# Mutating a nanobody against a Paenibacillaceae phage protein

A surface that mixes acids, bases and aromatic rings is an awkward one to bind. Polar groups buried in an interface need partners to replace the water they lose, and a charge that suits one patch may be repelled by the next. The site on this target, a phage protein from Paenibacillaceae, posed that problem for a nanobody. All structures and binding changes described here came from computational prediction rather than laboratory measurement.

Target sequence: MSDFTVIFTDDTELAEHEAVNKGYRNDVFVKIQEDYYNLKVYDIVRLKQDFESEVEAYGYYSVEPNLVLVTEVSTDNVMKIIAQLYEDGYFHHLKPVDKKIFDLV

Starting nanobody sequence: QVQLVESGGGLAKPGGSLRLSCVATGTFFSGADMGWYRQAPGKDRELVAEINHRRRTKYADSVKGRFTISRDDAKNAVYLQMSDLKSEDTAVYYCNIKDYNVPGGYPSTADYWGQGTRVTVSS

This is the structural model for those sequences.
Amino acid sequence: MSDFTVIFTDDTELAEHEAVNKGYRNDVFVKIQEDYYNLKVYDIVRLKQDFESEVEAYGYYSVEPNLVLVTEVSTDNVMKIIAQLYEDGYFHHLKPVDKKIFDLV
Amino acid sequence: QVQLVESGGGLAKPGGSLRLSCVATGTFFSGADMGWYRQAPGKDRELVAEINHRRRTKYADSVKGRFTISRDDAKNAVYLQMSDLKSEDTAVYYCNIKDYNVPGGYPSTADYWGQGTRVTVSS
Repeated sequence: MSDFTVIFTDDTELAEHEAVNKGYRNDVFVKIQEDYYNLKVYDIVRLKQDFESEVEAYGYYSVEPNLVLVTEVSTDNVMKIIAQLYEDGYFHHLKPVDKKIFDLV
Repeated sequence: QVQLVESGGGLAKPGGSLRLSCVATGTFFSGADMGWYRQAPGKDRELVAEINHRRRTKYADSVKGRFTISRDDAKNAVYLQMSDLKSEDTAVYYCNIKDYNVPGGYPSTADYWGQGTRVTVSS
């Protein structure tokens, strides 16, 4: 069995539909052993929109290491991609988030 | 169905401070831009401060160094800490949320506005 767990902090059907419609979701966490990793998941249309807005306002867009670009921000697609990222050793290169974010819920 | 409720306005003396709050009800706003605008009598509405979903900020030149915008996504809230208030800050302050969508691969933006909170700065 895989050694990781995927957590969506807003796992309602409405939130899943909204993520596809907005092309973005940032409530995606991957638990590996005792560590939690956050992903910021974008489709390309939304990322281009944010890029243009940030460049207009600030002159640049700084890409975060936990940004993952996908064809669709659907739950099924995100789950498949996380499994592949795990196999590829992607999470070895990320810093885990402060576990306190979850424990205070 | 989006509703924005501002609070924290009122009367202040020059050099004083106020903290404005805006709480939104509705759907998923973590990907939205949030901001404060103001309108003085007889003047056009102007941007005061904006904070995007990546927490980047933008301020009107007239308030830089005196006002600070912040957001709390868990509470769907945006705040404006106003310090060193001046008479020219007198206005109705409006909360704004810009919610971005990509329906069918087409970018779109929906603007939502609060009903406003009055700030009066007078000696």

Residues are numbered sequentially along each chain, not by an antibody scheme.

In the starting model, all of the nanobody's binding loops (CDRs) met the target. CDR1 touched target Glu18, Asn26 and Arg46. CDR2 faced a patch of target acids (Asp50, Glu54 and Glu64) set among tyrosines. CDR3 lay across target Asn21, Lys22, Val45, Arg46 and Gln49, all in helices. Each mutant was made from, and compared with, the working design, meaning the best sequence up to that point.

## Arg54Ser + Arg56Asp

The Arg54Ser + Arg56Asp mutant was one to drop, as it was predicted to bind far worse than the starting design. Both CDR2 arginines had formed salt bridges with target Glu54. Binder Arg54 had also paired with target Glu64 and hydrogen-bonded to target Tyr61 and the Ser62 backbone, while binder Arg56 rested against target Tyr58.

The mutant could not be placed reliably on the target. Removing positive charges and adding a negative one probably suited this acidic patch poorly, though the two mutations' shares could not be separated.

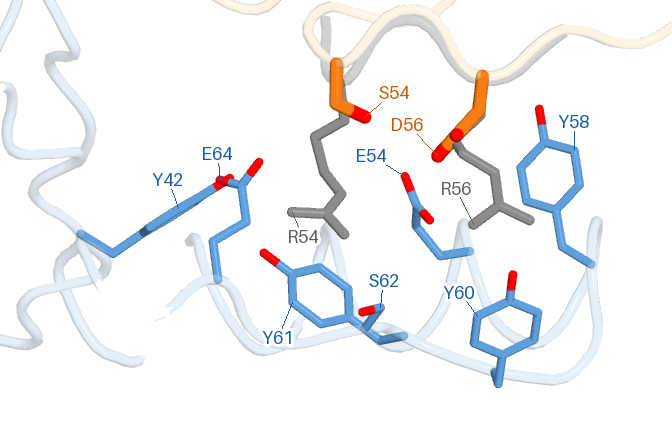
Arg54Ser + Arg56Asp laid onto the earlier design's pose, with old side chains in gray, new ones in orange, and target residues including Glu54, Tyr58 and Glu64 in blue. Each close-up shows one of several predicted models, with close polar atoms joined by dashes; the text follows the consensus of the predictions, so the two can differ.

## Tyr100Phe + Thr109Ile

When Tyr100Phe + Thr109Ile was applied, binding was expected to persist about unchanged, so neither mutation was kept. In CDR3, Tyr100 had leaned on target Gln49, and phenylalanine, the same ring without the hydroxyl, lay against both Gln49 and Arg46. Binder position 109 only grazed target Gln49 with either side chain. In this background, the tyrosine hydroxyl appeared dispensable.

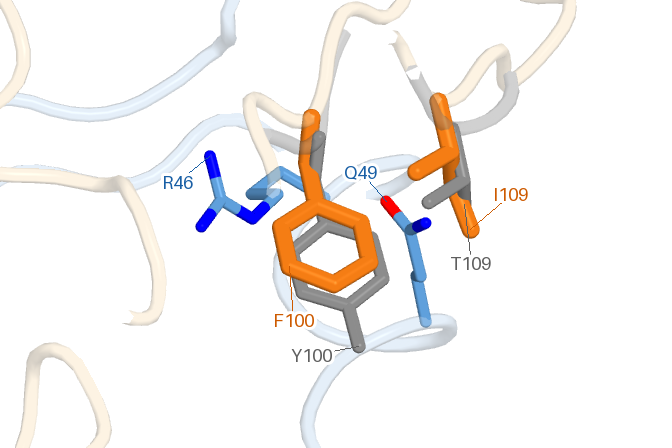
Tyr100Phe + Thr109Ile beside target Arg46 and Gln49.

## Asn101Gln

With Asn101Gln, predicted affinity stayed about where it was, and the working design was retained. Asn101 in CDR3 had hydrogen-bonded to target Lys22. Glutamine, which carries the same amide one carbon farther out, lost that bond and merely brushed target Gln49, suggesting that the bond contributed little.

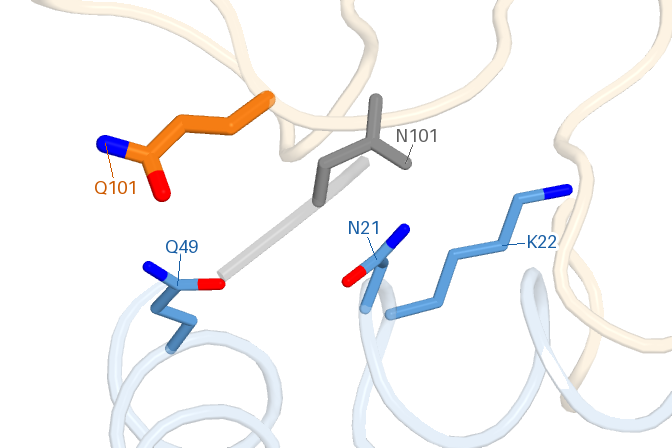
Asn101Gln with target Asn21, Lys22 and Gln49.

## Asp99Ser + Val102Pro

Following Asp99Ser + Val102Pro, modelled binding was essentially unaltered, and the pair was not carried forward. Serine gave up the salt bridge between binder Asp99 and target Lys22. Binder Val102 had made a backbone-to-backbone hydrogen bond with target Asn21 and nestled against Lys22, Val45 and Arg46, whereas proline, which has no backbone NH, held no lasting contact.

Other CDR3 packing also disappeared, while binder Ser30 gained a backbone hydrogen bond to target Asn26. The contacts did not explain why so many losses cost so little.

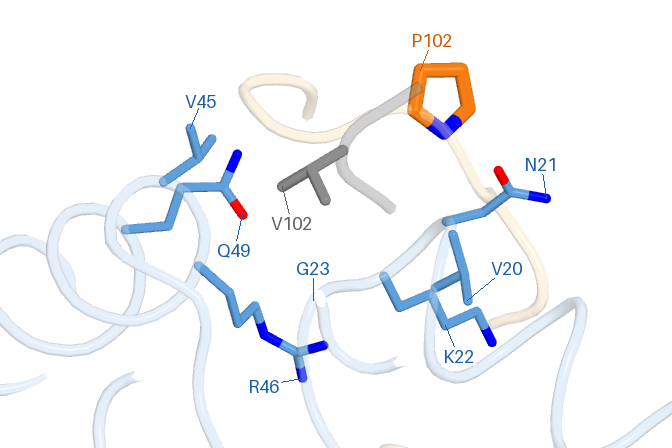
Val102Pro among target Asn21, Lys22, Val45 and Arg46.

## His53Phe + Val102Gly

What His53Phe + Val102Gly did to predicted binding was reduce it sharply, and the mutant was discarded. His53 in CDR2 had sat against target Tyr24 and hydrogen-bonded to target Tyr42 and Asp50. Phenylalanine offers a ring without the nitrogens for those bonds, and glycine removed the CDR3 side chain that had met target Lys22, Val45 and Arg46. No dependable binding arrangement emerged, and either mutation could have contributed.

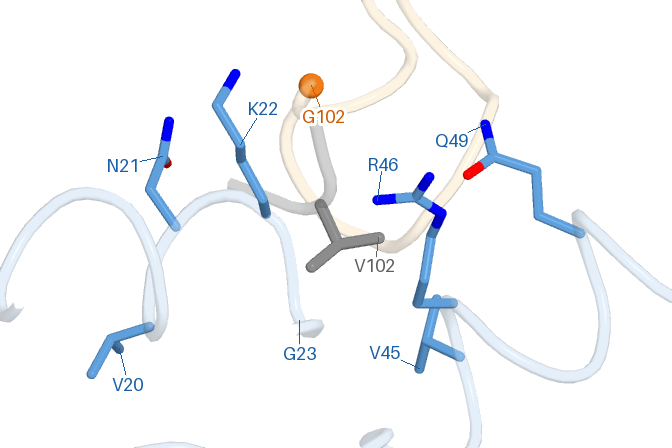
Val102Gly laid onto the earlier design's pose, near target Asn21, Lys22, Val45 and Arg46.

## His53Leu + Gly105Ile

Of the working design and the His53Leu + Gly105Ile mutant, the better predicted binder was by far the working design. Leucine could not reproduce histidine's hydrogen bonds to target Tyr42 and Asp50. In CDR3, isoleucine added bulk where Gly105 had only skimmed target Val45. The mutant's position on the target was uncertain, leaving lost polar bonds and a disturbed loop both plausible as causes.

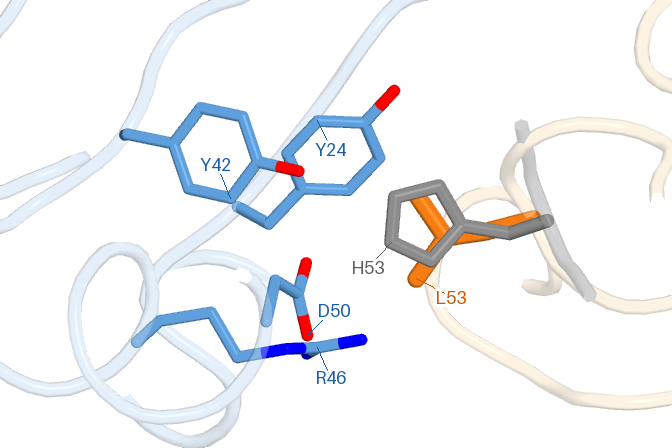
His53Leu with target Tyr24, Tyr42, Arg46 and Asp50.

## Arg54Thr

The Arg54Thr mutant was dropped, with far worse computed binding. Threonine is short and neutral, so it could hardly replace an arginine that reached target Glu54 and Glu64 and lay along Tyr61. No convincing complex was obtained. As a single mutation, it showed that the prediction depended on binder Arg54 even with Arg56 still present.

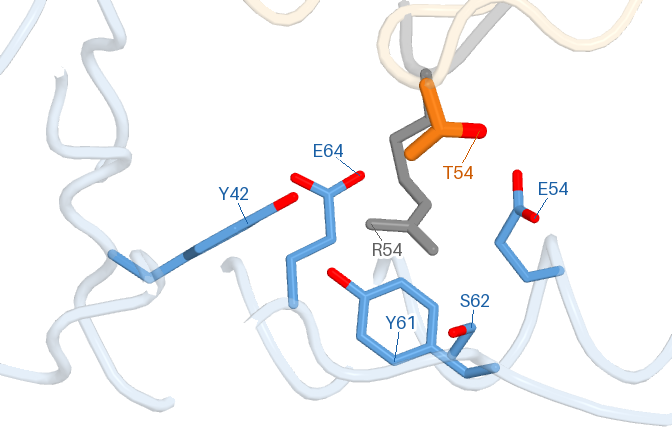
Arg54Thr with target Glu54, Tyr61, Ser62 and Glu64.

## Arg54Asp

When Arg54Asp was applied, binding was expected to weaken, so arginine stayed. Aspartate put a negative charge where the binder had paired with target Glu54 and Glu64, and again the docking was unreliable. The penalty was smaller than for threonine, which charge alone would not explain. What both replacements lacked was arginine's reach and positive charge.

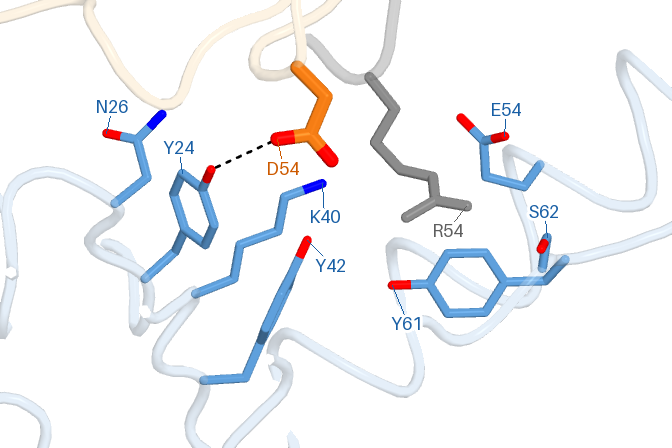
Arg54Asp with target residues including Tyr42, Glu54, Tyr61 and Ser62.

## Thr109Ile

With Thr109Ile alone, modelled affinity held roughly level, and the mutation was left behind. The faint contact between this CDR3 position and target Gln49 faded, while binder Pro107 settled against that glutamine. Binder Arg54 lost its hydrogen bond to target Tyr61 and its salt bridge to Glu64, so apparently not every interaction of that arginine was essential.

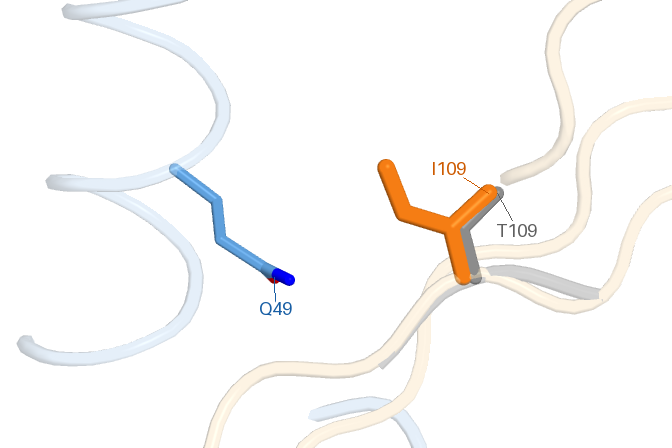
Thr109Ile and target Gln49.

## His53Asn

Following His53Asn, predicted binding was reduced, and histidine was retained. Asparagine can mimic some of histidine's hydrogen bonding, but it is smaller and lacks the ring that had lain against target Tyr24. The mutant had no well-defined placement, so its contacts could not be read. Polarity alone seemed insufficient at this CDR2 position.

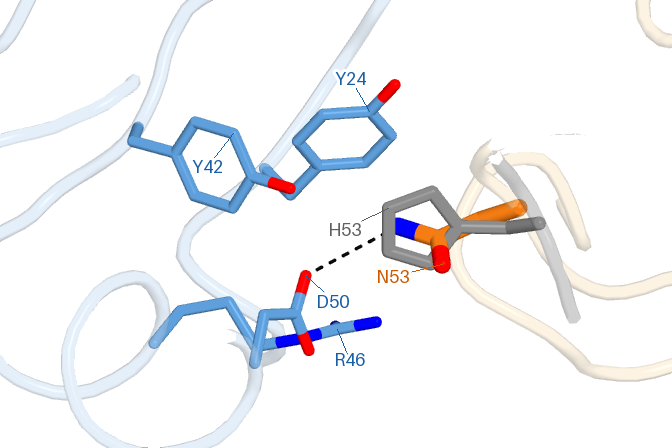
His53Asn with target Tyr24, Tyr42, Arg46 and Asp50.

## Phe28Asp

What Phe28Asp did to computed binding was improve it, and this mutant became the working design. Phe28 in CDR1 had rested on target Glu18, whereas aspartate lightly touched target Lys22. In CDR2, His53 gained packing against target Tyr42, and Arg56 gained packing against target Tyr60 and a hydrogen bond to its backbone. Binder Arg54 lost its packing on target Glu54 and its hydrogen bond to Tyr61.

A small acid near a lysine may have suited this polar spot better than a hydrophobic ring. No salt bridge formed there, however, so the benefit may have been indirect.

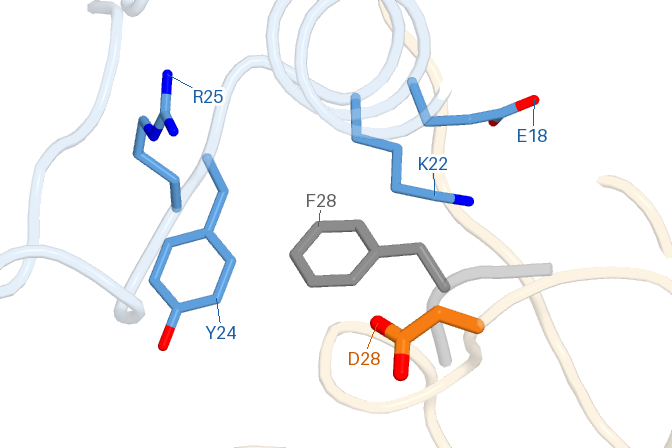
Phe28Asp with target Glu18, Lys22, Tyr24 and Arg25.

## Pro103Glu

Between the working design and its Pro103Glu mutant, the better predicted binder was the mutant, so Glu103 was carried forward with Asp28. Pro103 in CDR3 had scarcely reached target Asn21. Glutamate packed against it and formed a backbone-to-backbone hydrogen bond with it. Binder Asp99 also gained packing on target Lys22, although binder Asn101 lost hydrogen bonds to target Asn21 and Gln49.

Replacing proline frees a backbone NH and relaxes the chain. Since the glutamate made no salt bridge, this may have mattered more than its charge.

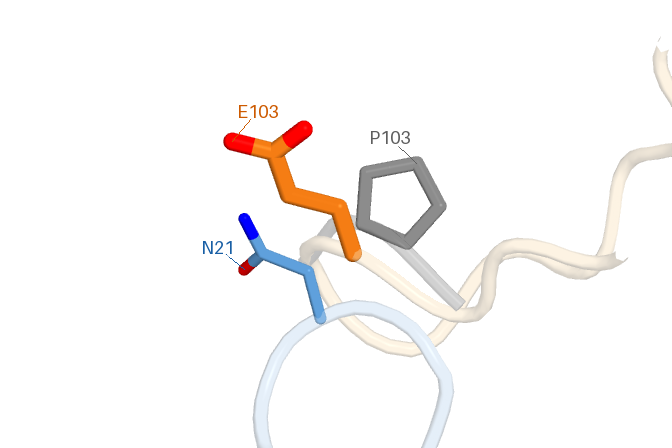
Pro103Glu beside target Asn21.

## Tyr100Phe

The Tyr100Phe mutant was predicted to bind worse and was dropped. Either ring lay against target Arg46 and Gln49, but elsewhere in CDR3, Asp99 lost its packing on target Lys22 and Ser108 lost its backbone hydrogen bond to target Gln49.

The same mutation had been tolerated in the starting design alongside Thr109Ile. The hydroxyl may have helped to support the loop only in its newer arrangement, a reminder that a result need not transfer between backgrounds.

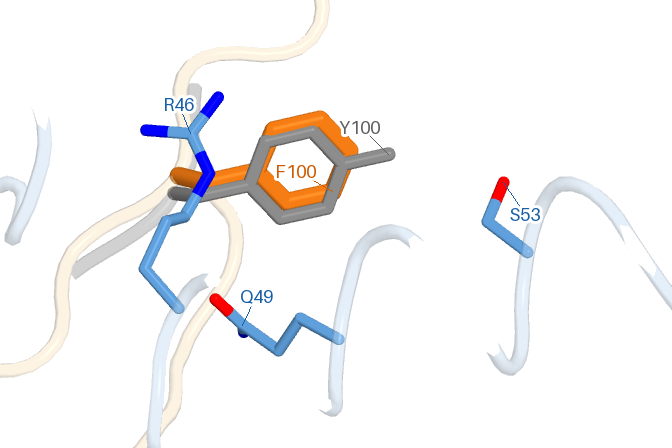
Tyr100Phe with target Arg46, Gln49 and Ser53.

## Tyr100Phe + Ser108Thr

When Tyr100Phe + Ser108Thr was applied, the modelled hold on the target weakened, and the pair was set aside. Phenylalanine again preserved the ring contacts with target Arg46 and Gln49. Binder Thr108 made only a glancing contact with target Gln49 in place of serine's backbone hydrogen bond, and CDR2 lost its bonds to target Glu64 and the Tyr60 backbone. Because Tyr100Phe had scored a loss alone, threonine could not be singled out, but it offered no rescue.

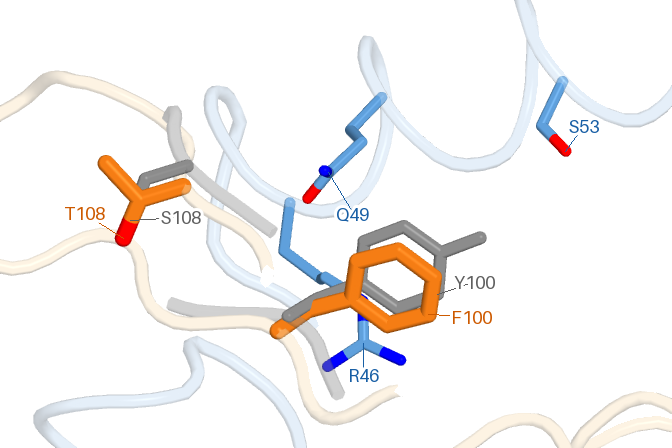
Tyr100Phe + Ser108Thr with target Arg46, Gln49 and Ser53.

## Ala32Gly + Asn101Gln

With Ala32Gly + Asn101Gln, predicted affinity fell, and the working design stood. Position 32 in CDR1 had no persistent target contact before or after. Binder Gln101 gained a backbone hydrogen bond to target Gln49, where asparagine had made only light contact, but binder Glu103 lost its bond and packing with target Asn21. That loss could account for the decline, as could a more flexible CDR1.

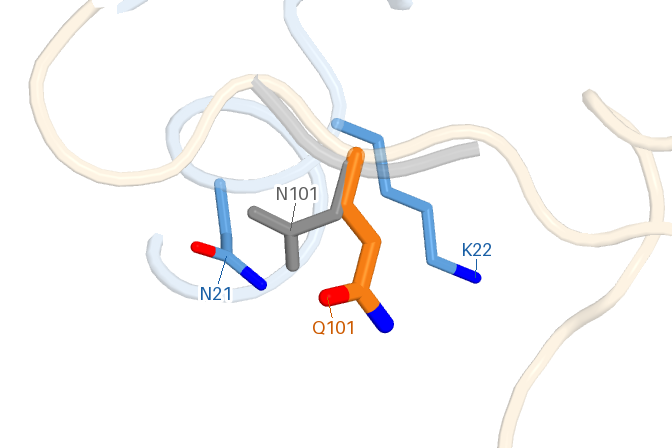
Asn101Gln near target Asn21 and Lys22.

## His53Glu

Following His53Glu, computed binding was greatly reduced, and the mutation was rejected. Glutamate kept a hydrogen bond to target Tyr42 but lost the packing on Tyr24. Where histidine had bonded to target Asp50, one negative charge now sat close to another.

Repulsion probably added to the penalty. Since neutral replacements had also fared poorly, the broader inference was that this pocket favored histidine's combination of a flat ring and hydrogen-bonding nitrogens.

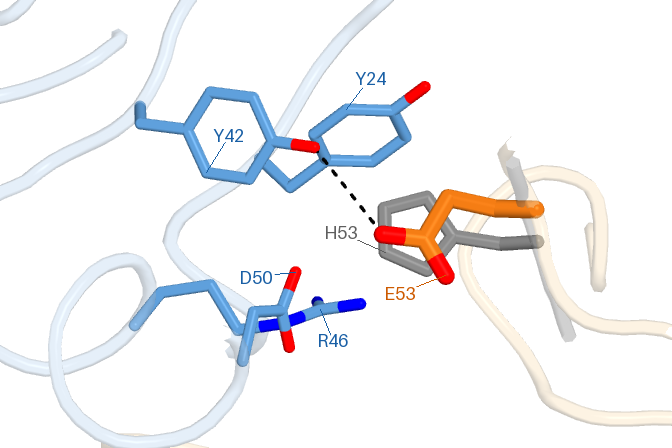
His53Glu with target Tyr24, Tyr42, Arg46 and Asp50.

## Arg56Tyr

What Arg56Tyr did to predicted binding was essentially nothing, and arginine remained. Tyrosine gave up the salt bridge to target Glu54 and the contacts with Tyr60, but still lay against target Tyr58 and made a backbone hydrogen bond to it. Binder Thr27 also gained a hydrogen bond to target Lys22. Positive charge thus seemed less necessary at binder position 56 than at 54.

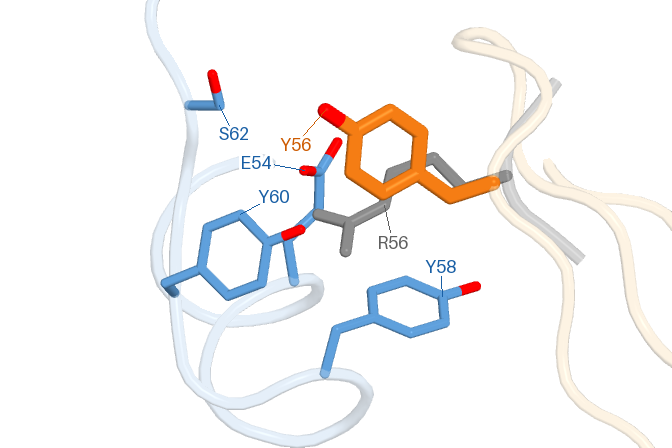
Arg56Tyr with target Glu54, Tyr58, Tyr60 and Ser62.

## Thr27Asp + Asp28Ala

Of the working design and the Thr27Asp + Asp28Ala mutant, the mutant was predicted to bind better, and it became the new working design. The pair shifted the CDR1 acid back by one position. Thr27 had hydrogen-bonded to target Glu18, whereas Asp27 formed a salt bridge with target Lys22, despite lying near the like charge of Glu18. Binder Ala28 kept the backbone hydrogen bond to target Lys22 that Asp28 had by then acquired.

Binder His53 gained hydrogen bonds to target Tyr24 and Arg46, while binder Val102 let go of target Asn21, Val45 and Arg46. A better-placed charge was a plausible reason for the gain, but neither mutation was tested alone.

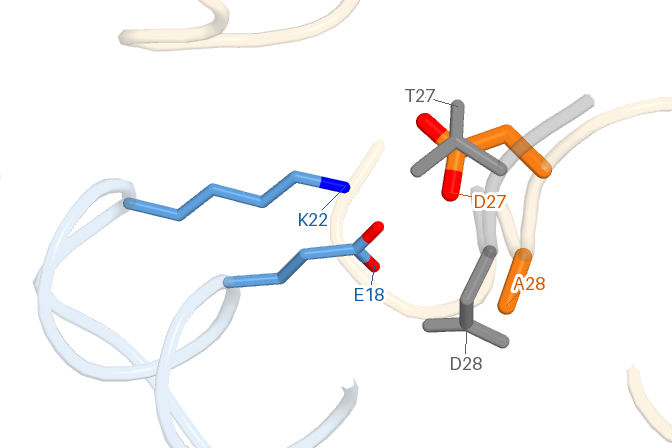
Thr27Asp + Asp28Ala beside target Glu18 and Lys22.

## Asp33Pro

The Asp33Pro mutant was one to discard, with far worse predicted binding. Asp33 in CDR1 had only brushed target Ser53, and proline made no stable contact. The losses lay elsewhere: binder Asp27 and Ala28 lost their bonds to target Lys22, and His53 its bond to target Tyr24. Renewed contacts from binder Val102 did not compensate. Proline's rigid backbone probably disturbed how the neighboring binder residues were presented.

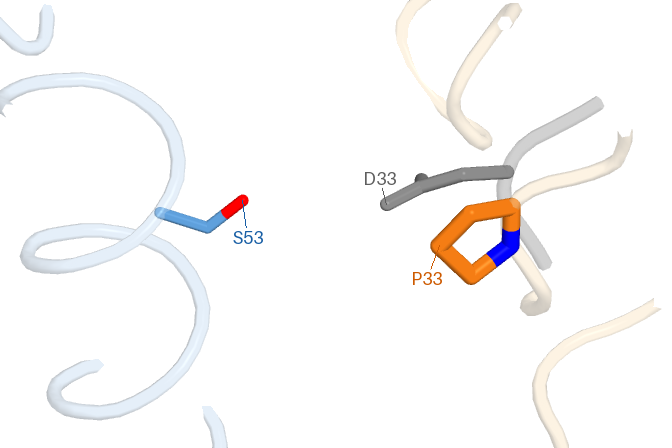
Asp33Pro and target Ser53.

## The resulting design

The best design carried Thr27Asp + Phe28Ala + Pro103Glu relative to the start. It was predicted to bind far better than the starting nanobody, with moderate confidence in the modelled interface.

Final sequence: QVQLVESGGGLAKPGGSLRLSCVATGDAFSGADMGWYRQAPGKDRELVAEINHRRRTKYADSVKGRFTISRDDAKNAVYLQMSDLKSEDTAVYYCNIKDYNVEGGYPSTADYWGQGTRVTVSS

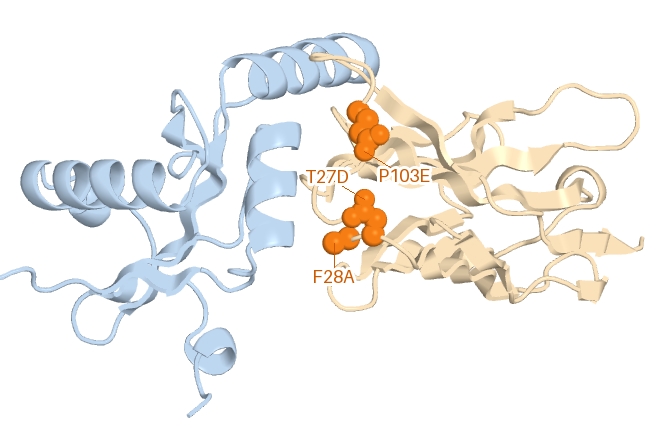
The whole final complex, with the target in pale blue, the binder in pale orange, and the side chains of Thr27Asp + Phe28Ala + Pro103Glu as orange spheres.

## What this target wants from a binder

The predictions favored an interface anchored by CDR2. Binder position 53 called for histidine, packing and hydrogen-bonding among target Tyr24, Tyr42 and Asp50. Position 54 called for a long, positive arginine reaching target Glu54 and Glu64, while position 56 accepted either arginine or tyrosine against target Tyr58.

In CDR1, the favored combination was an acid at position 27, paired with target Lys22, and a small residue at 28 bonding through its backbone. In CDR3, the later predictions preferred tyrosine at 100, against target Arg46 and Gln49, and glutamate over proline at 103. Glu103 was not among the final interface contacts, so its value may have lain in loop shape. Binder positions 99, 101, 102 and 109 tolerated the changes tried in the starting background, without gain.

The predictions argued against acids at binder positions 53 and 54, against losing the histidine ring or its nitrogens, and against shortening Arg54. They also disfavored proline at position 33, where a residue that hardly met the target still appeared to support those that did.